# Substitutions in a minibinder against phosphopantetheine adenylyltransferase

The starting design is a 94-residue minibinder that pairs its first strand with a target strand and lays its second helix across a neighboring, largely hydrophobic patch. The target is phosphopantetheine adenylyltransferase from Eubacteriales. All structures and outcomes here are computed, and none has been checked by experiment.

Target sequence: MKNTAIYPGSFDPFTNGHLDIVRKAAAIFNKVYVIIGTNATKKRSFTAEIMKPAIEKALLDNGLDNCEVCIYDGLVAEFAAEHNAGYMIRGLRNNMDYNYEENIAEINKLINPDLEYVYFRADNVAVSSSMVKELAYYGKDVGKYVPQAVLELFN

Starting binder: SRRPLVIVDLPDDPLSGEIDIVLLFPGPDGRPETIRISASFNDESRGMNGEELQSDAVLDELLAPIRDEVDRRRVKATVKAILAGLEEYRRARQ

Backbone model:
């Protein structure tokens, strides 16, 4: 039985919205892989190597002992097959529609047909990584929107 | 093909209220249809008992509107995994 899930994302930075989804998934699945995806075409504000220990600290601070943080630059559907993960976690925002989510799942189904998708609603007050970066650019305190361990990266 | 979407709506504490599992799938005319399964893992909420919801007979009845047999089987397995995981979460906190 594959009660293991993956939660891939750029996590640049990891936010309280991401943490909320991980916490909920950790209540359901025996193990959750939090996967920092490192697409070659995307410039990061925080390297995956800097972000990984910050996410690990945030998970530890929240008592999430069934999660593992991984850096991965390949196809996450293959990661799932290699690690016997049967579930893909995605956050769902109100502006997403059925057709968009089905198209993404269809591509991953070609790679790993056994991978099932489970969608979680993030907290209504969640702020995206892009918005966190924009607020920080304008000198605003972003401590409300990211875990403390992640906030420390903004120095 | 258009697989059903499985959406989980949990309170901050999954044991404090109703948990909703919402299944979004195409109906016979192609329009989106939903099934909402409300589960409870405490004695005070009005949703169906999460343990009772794991029975094949109950789930087969609730999931009948998903006409494709393969989709229905995959959704049933996913719903059972979610409910079983939450039941284990509950037991670990007792």
């Amino acid at each position: 039985m594959k009660n293991t899930a993956i939660y891939p994302g750029s996590f640049d930075p990891f936010t309280n919205g991401h943490l909320d989804i991980v916490r909920k998934a950790a209540a359901i699945f025996n193990k959750v892989y939090v996967i920092i995806g490192t697409n070659a075409t995307k410039k990061r504000s925080f390297t995956a190597e800097i972000m990984k220990p910050a996410i690990e600290k945030a998970l530890l601070d929240n008592g999430l002992d069934n999660c593992e943080v991984c850096i991965y630059d390949g196809l996450v559907a293959e990661f799932a097959a290699e690690h016997n993960a049967g579930y893909m976690i995605r956050g769902l925002r109100n502006n997403m529609d059925y057709n968009y989510e089905e198209n993404i799942a269809e591509i991953n189904k070609l790679i790993n047909p056994d991978l099932e998708y489970v969608y979680f609603r993030a907290d209504n007050v969640a702020v995206s990584s892009s918005m966190v970066k924009e607020l920080a650019y304008y000198g605003k305190d972003v401590g409300k929107y990211v875990p403390q361990a992640v906030l420390e990266l903004f120095n | 093909s258009r697989r059903p979407l499985v959406i989980v709506d949990l309170p901050d504490d999954p044991l404090s209220g109703e948990i909703d599992i919402v299944l979004l799938f195409p109906g016979p005319d192609g329009r989106p249809e939903t099934i909402r399964i409300s589960a409870s893992f405490n004695d005070e909420s009005r949703g169906m008992n999460g343990e009772e919801l794991q029975s094949d007979a109950v789930l087969d009845e609730l999931l009948a509107p998903i006409r494709d047999e393969v989709d229905r089987r995959r959704v049933k397995a996913t719903v059972k995994a979610i409910l079983a995981g939450l039941e284990e979460y509950r037991r670990a906190r007792q």

Binder V6 and V8 form backbone hydrogen bonds with target Y119. The binder's helix covers target A27, I28 and Y87, while its R2, R3 and R74 reach the target glutamates E102 and E116. Each mutant is compared with the parent sequence, meaning the best design so far.

## V6→I and A81→M

Binder V6 pairs with target Y119, and A81 on the helix rests against target Y87. The mutant is computed to be favorable and becomes the parent sequence. I6 keeps the pairing, while M81 reaches target N3, I28 and F29 as well as Y87. The long, flexible methionine probably fills space that alanine leaves empty, though this mutant cannot separate the two substitutions.

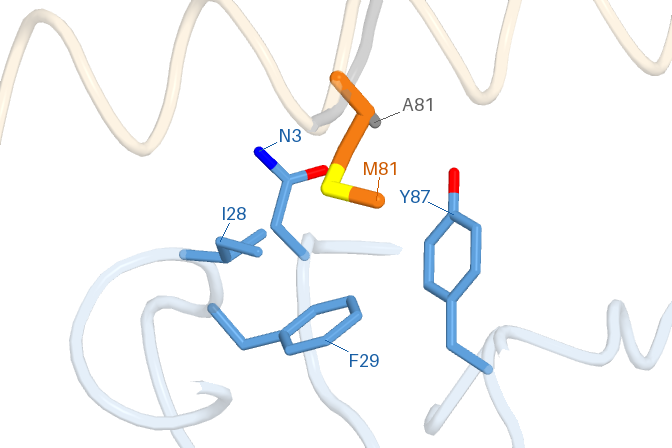
A81→M, with the old side chain gray, the new one orange, and target N3, I28, F29 and Y87 blue. Dashes in these pictures mark polar contacts in a single prediction; only those that persist from model to model count as bonds in the text.

## D12→Y and R74→I

Binder loop residue D12 lies near the like-charged target D20. On the helix, R74 forms a salt bridge with target E116 and a hydrogen bond to the P113 backbone. This pair is predicted to be severely damaging. The mutant cannot be placed reliably, so losing the arginine's polar contacts is only a possible cause.

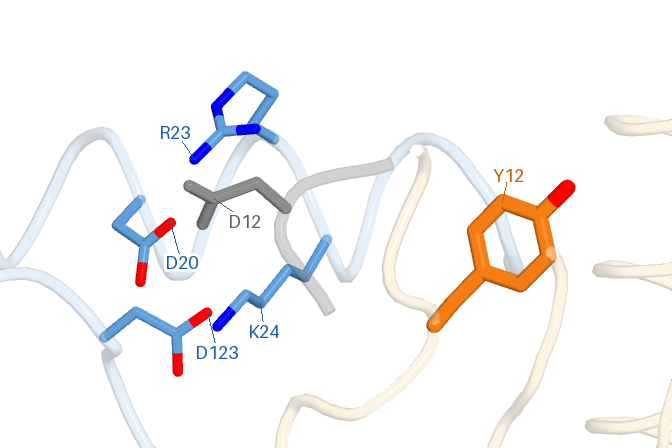
D12→Y overlaid on the parent's pose, near target D20, R23, K24 and D123.

## R2→M and T78→G

In the parent sequence, R2 touches target Y98 and hydrogen-bonds to N99, while helical T78 meets target Y87. The computed result is unfavorable. M2 retains Y98 without the hydrogen bond, and G78 hardly reaches Y87, although binder I6 gains target E116. Glycine may also loosen the helix.

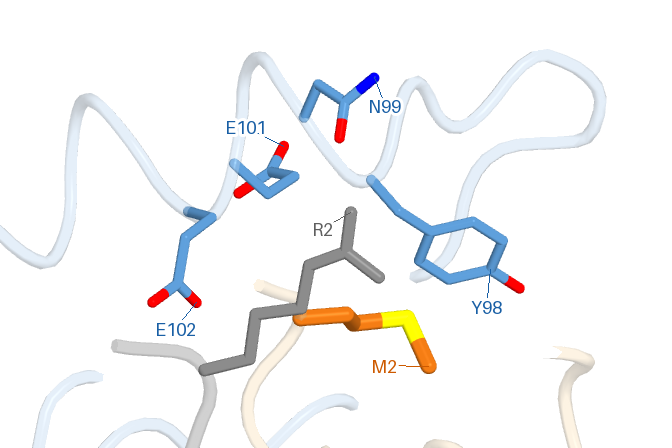
R2→M beside target Y98, N99, E101 and E102.

## I6→V and F25→R

Binder I6 pairs with target Y119, and F25 on the second strand grazes target Y98. The substitutions are predicted to be tolerated, with little change, and neither is kept. V6 preserves the pairing and R25 finds no lasting partner. Unless the effects cancel, this reversal suggests that M81 supplied most of the earlier gain.

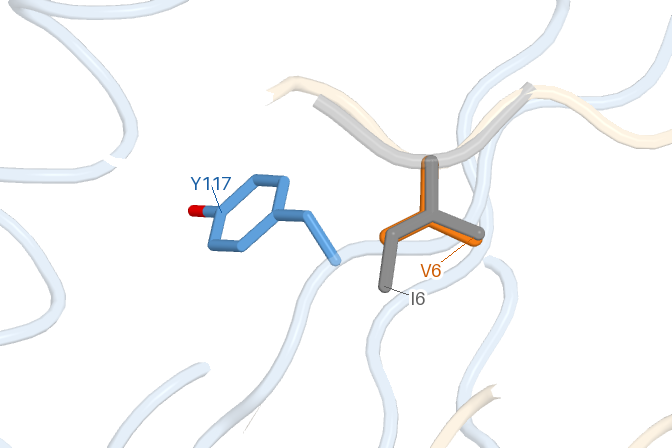
I6→V next to target Y117.

## R74→A and M81→E

Binder R74 engages target P113 and E116, and M81 sits among target N3, I28, F29 and Y87. Replacing both is computed to be unfavorable. A74 loses the salt bridge and hydrogen bond. E81 hydrogen-bonds to Y87 but gives up I28 and F29, and binder L86 leaves target A27 and I28. A carboxylate probably suits this greasy patch poorly.

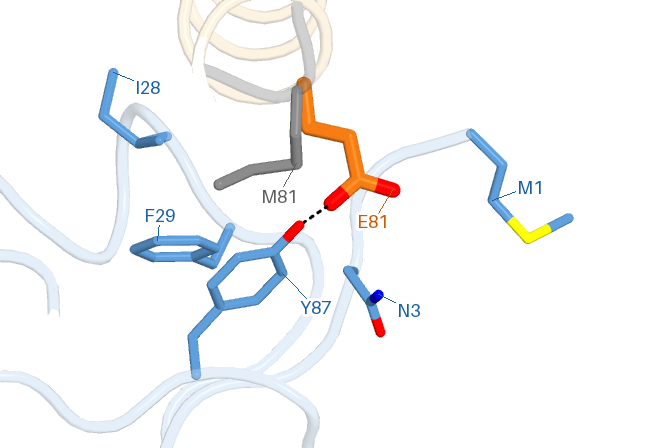
M81→E among target M1, N3, I28, F29 and Y87.

## I6→R and G85→S

Binder I6 bonds to the backbone of target Y119, while helical G85 just brushes target A27 and I28. The prediction is strongly unfavorable, and no dependable bound arrangement emerges. Arginine might disturb the paired strand, or serine might crowd the helix against the target.

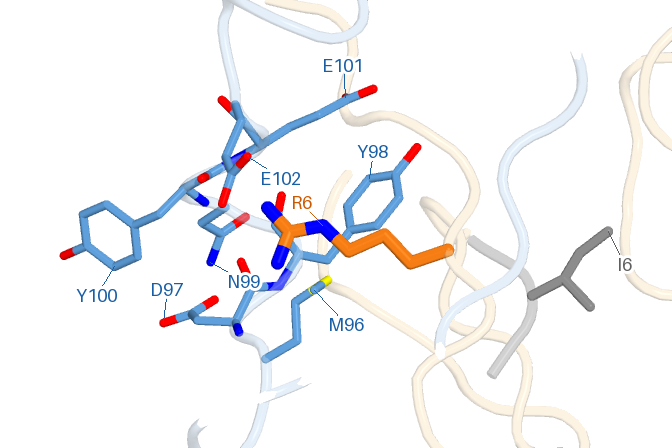
I6→R superimposed on the parent's pose, with target residues M96 through E102.

## P26→M and Y89→M

Binder P26, on the second strand, skims target Y98, and helical Y89 lies on target A27. This mutant is predicted to be damaging. M26 now packs against Y98 and M89 still meets A27, so the contacts do not explain the decline.

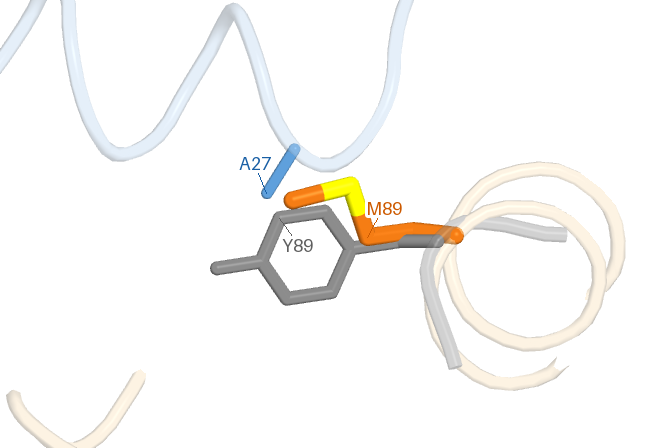
Y89→M beside target A27.

## I6→W and D12→N

Binder I6 pairs with target Y119, and D12 sits close to target D20. Together the substitutions are computed to be highly unfavorable. W6 adds target Y117 and V118, and N12 contacts target D123, but binder L86 loses A27 and I28. The bulky indole may gain its local contacts by displacing the helix.

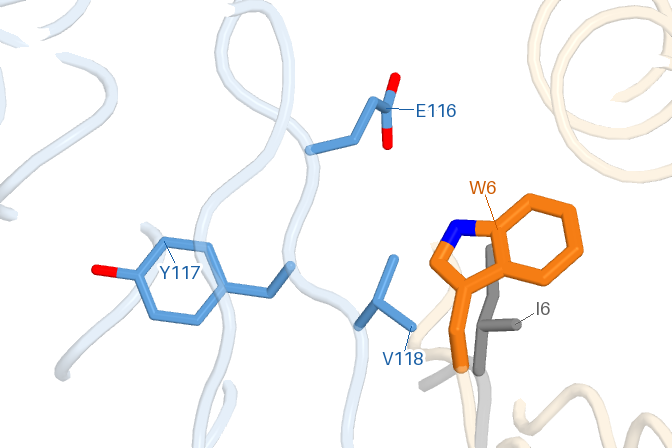
I6→W against target E116, Y117 and V118.

## L5→M and D12→K

On the binder's first strand, L5 touches target M96, Y98 and Y119, while loop residue D12 remains near target D20. The pair is predicted to be advantageous, and both substitutions enter the parent sequence. M5 trades M96 for target L92, and K12 only grazes target R23. Relief of the repulsion with D20 could help, as could the altered packing.

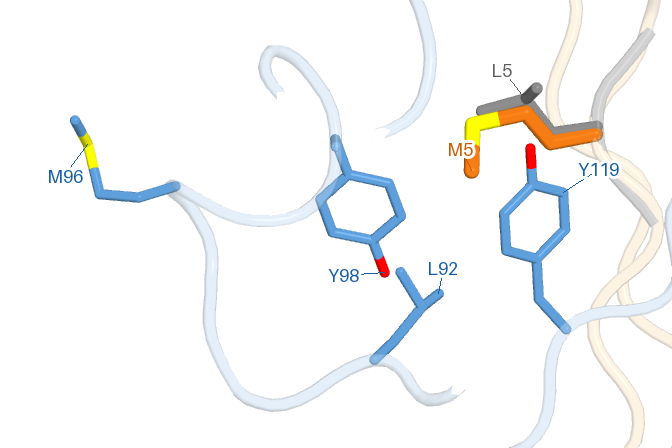
L5→M with target L92, M96, Y98 and Y119.

## I6→M and G85→V

Binder I6 holds the backbone of target Y119, and G85 makes faint contact with target A27 and I28. The predicted effect is very damaging. M6 keeps the pairing, V85 meets I28 and several other contacts form, but binder L86 and Y89 both lose A27. Valine may wedge the end of the helix away from the target.

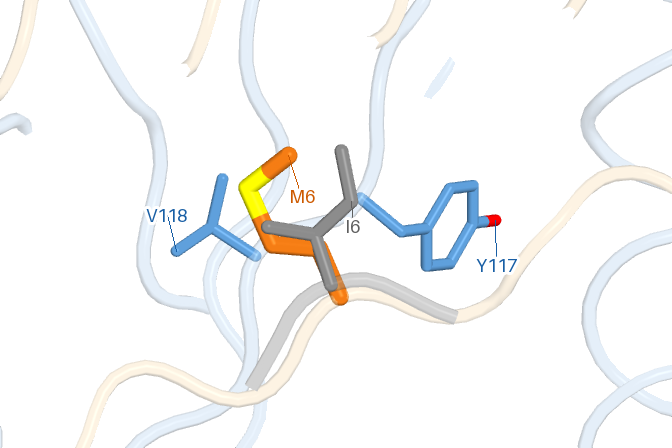
I6→M near target Y117 and V118.

## E51→R and L86→Y

Binder E51 is in a loop with no persistent target contact, whereas helical L86 covers target A27 and I28. This combination is computed to be favorable and is carried forward. R51 stays off the interface and Y86 keeps both partners. Binder Y89 gains target A26 and I7 gains Y119, while the links from binder D9 to target R121 and from R74 to P113 disappear. The broad ring may seat the helix better, though the charge reversal could also contribute.

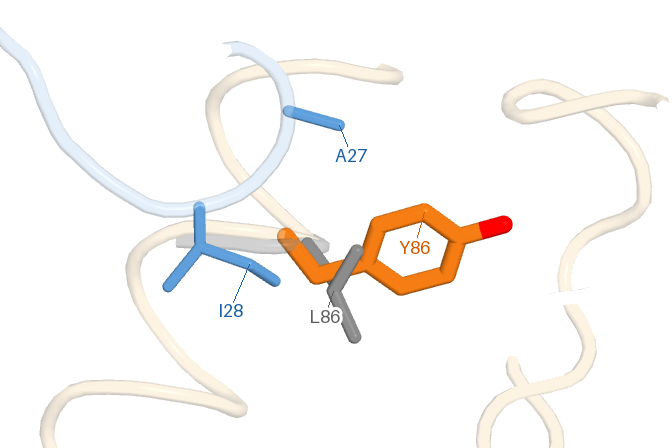
L86→Y over target A27 and I28.

## V8→Q and M81→I

Binder V8 pairs with target Y119 and touches F120, while M81 now contacts target M1, N3, I28, F29 and Y87. Changing them is predicted to be severely damaging. Q8 keeps its partners and adds I28, but I81 reaches only N3 and Y87. A polar amide in hydrophobic surroundings and the shorter reach of isoleucine are both plausible costs.

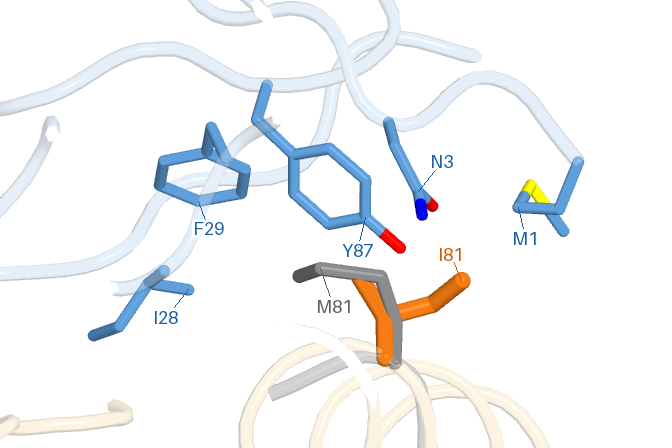
M81→I among target M1, N3, I28, F29 and Y87.

## V8→E and L10→Q

Binder V8 lies by target Y119 and F120, and L10, in the following loop, leans on target K24. The mutant is computed to be strongly unfavorable. Its placement is uncertain, but burying a charge beside F120 would probably be costly.

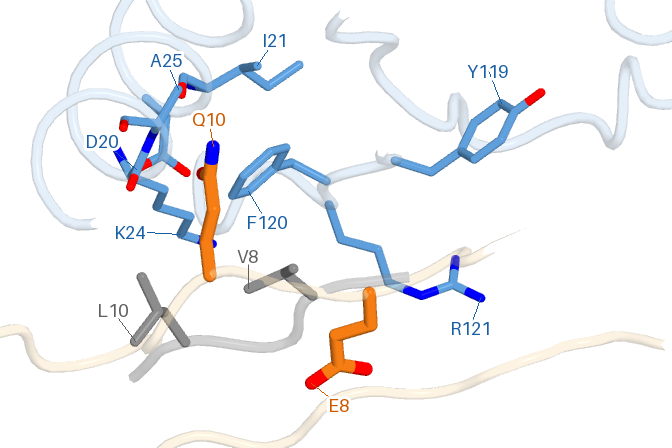
V8→E and L10→Q laid onto the parent's pose, near target K24, Y119, F120 and R121.

## V8→I and K12→N

Binder V8 contacts target Y119 and F120, and K12 now rests on target D123. The computed effect is about neutral, so the parent sequence stands. I8 keeps the pairing and adds target I28 and V118, N12 makes only glancing contacts, and binder R2 forms a salt bridge with target E102. Isoleucine probably fits because, like valine, it is nonpolar and β-branched, a shape that suits strands.

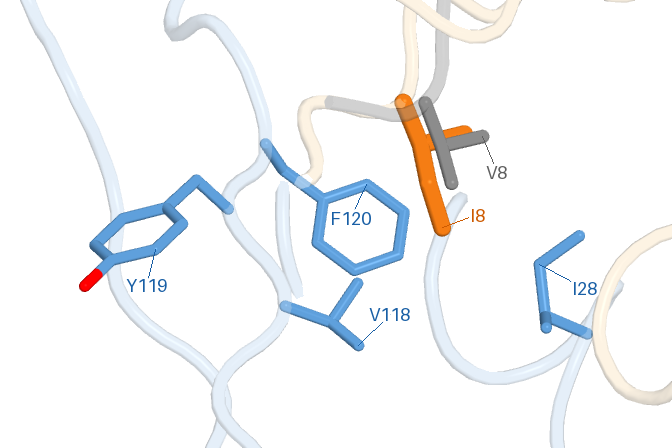
V8→I with target I28, V118, Y119 and F120.

## L24→F and E88→D

On the binder's second strand, L24 meets target Y98, while helical E88 has no regular partner. This pair is predicted to be tolerated without real gain and is not retained. F24 still meets Y98, D88 stays clear of the target, and binder R2 bridges to target E102. Either hydrophobic side chain seems adequate against Y98.

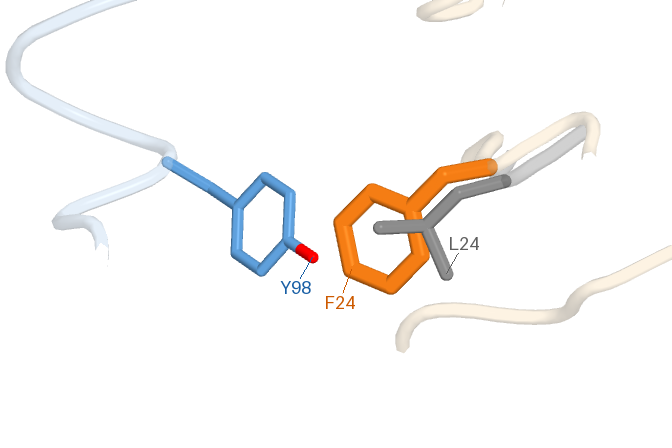
L24→F against target Y98.

## V8→Y and M81→F

Binder V8 sits against target F120, and M81 occupies the patch around target I28, F29 and Y87. Aromatics at both sites are predicted to be highly damaging. No trustworthy pose results, so crowding by the rigid rings remains a guess.

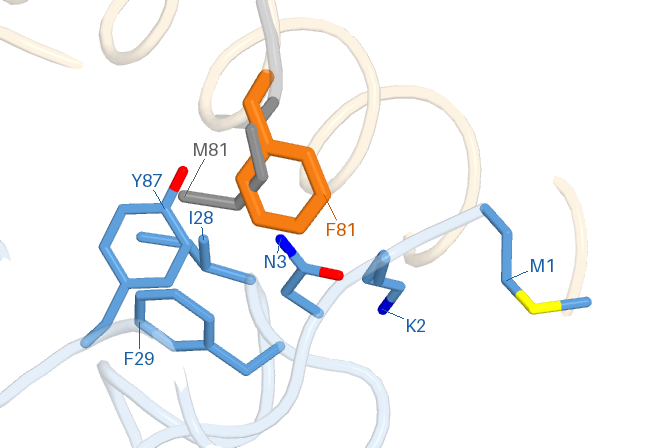
M81→F overlaid on the parent's pose, near target N3, I28, F29 and Y87.

## R3→D and T78→F

Binder R3 lies against the like-charged target K109, and T78 touches target Y87. The outcome is computed to be very unfavorable. D3 gains a salt bridge with K109 and F78 spreads onto target E116, Y117 and V118, yet binder M81 loses I28. The ring may disturb the helix's fit, and aspartate may be unwelcome near the target's glutamates.

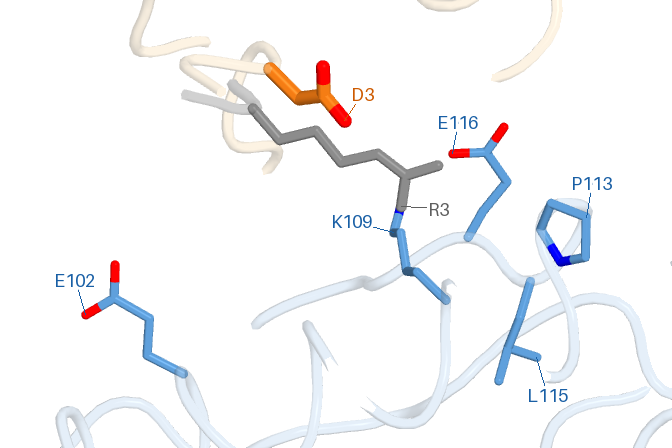
R3→D with target E102, K109, P113, L115 and E116.

## V8→F and P14→E

Binder V8 contacts target Y119 and F120, while loop residue P14 scarcely reaches target A27. These substitutions are predicted to be strongly damaging. F8 adds target I28 and V118, and binder E14 and D9 form salt bridges with target R23 and K24, respectively. Those gains do not account for the result, which might reflect strain around the ring or a looser loop without proline.

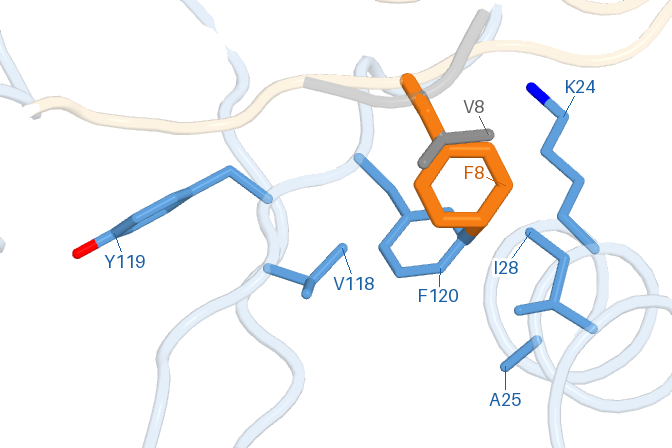
V8→F among target K24, I28, V118, Y119 and F120.

## The resulting design and what the target wants

The best design carries L5→M, V6→I, D12→K, E51→R, A81→M and L86→Y. It is computed to be far more favorable than the start, with a confidently predicted interface.

Final binder: SRRPMIIVDLPKDPLSGEIDIVLLFPGPDGRPETIRISASFNDESRGMNGRELQSDAVLDELLAPIRDEVDRRRVKATVKMILAGYEEYRRARQ

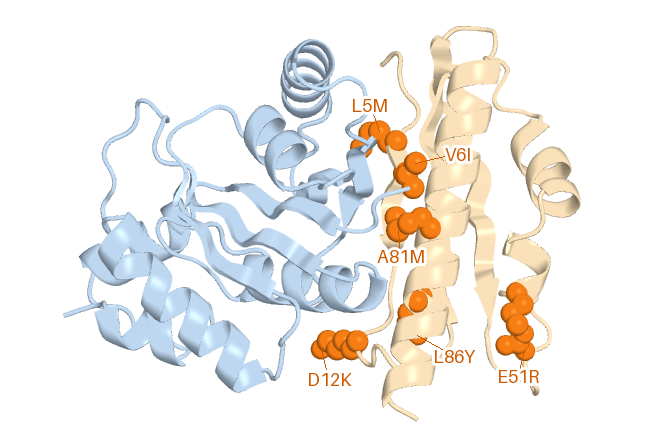
The final complex, with the target pale blue, the binder pale orange and the substituted side chains as orange spheres.

The predictions favor a binder strand paired with target Y119, with valine or isoleucine at positions 6 and 8. Every mutant with a longer, aromatic or polar residue there fares much worse, although each also carries a second substitution. Nonpolar side chains at binder positions 5, 7 and 24 cover target L92, Y98 and Y119.

On the helix, the favored arrangement has a flexible methionine at 81 reaching target I28 and F29, with binder T78 against Y87, and I82, Y86 and Y89 covering target A26 to I28. The predictions also support keeping glycine at 85, keeping R74 opposite target E116, and avoiding an acid at position 12 near target D20. They argue against bulk that unseats this helix, since extra contacts elsewhere repeatedly fail to rescue mutants that lose packing on target A27 or I28.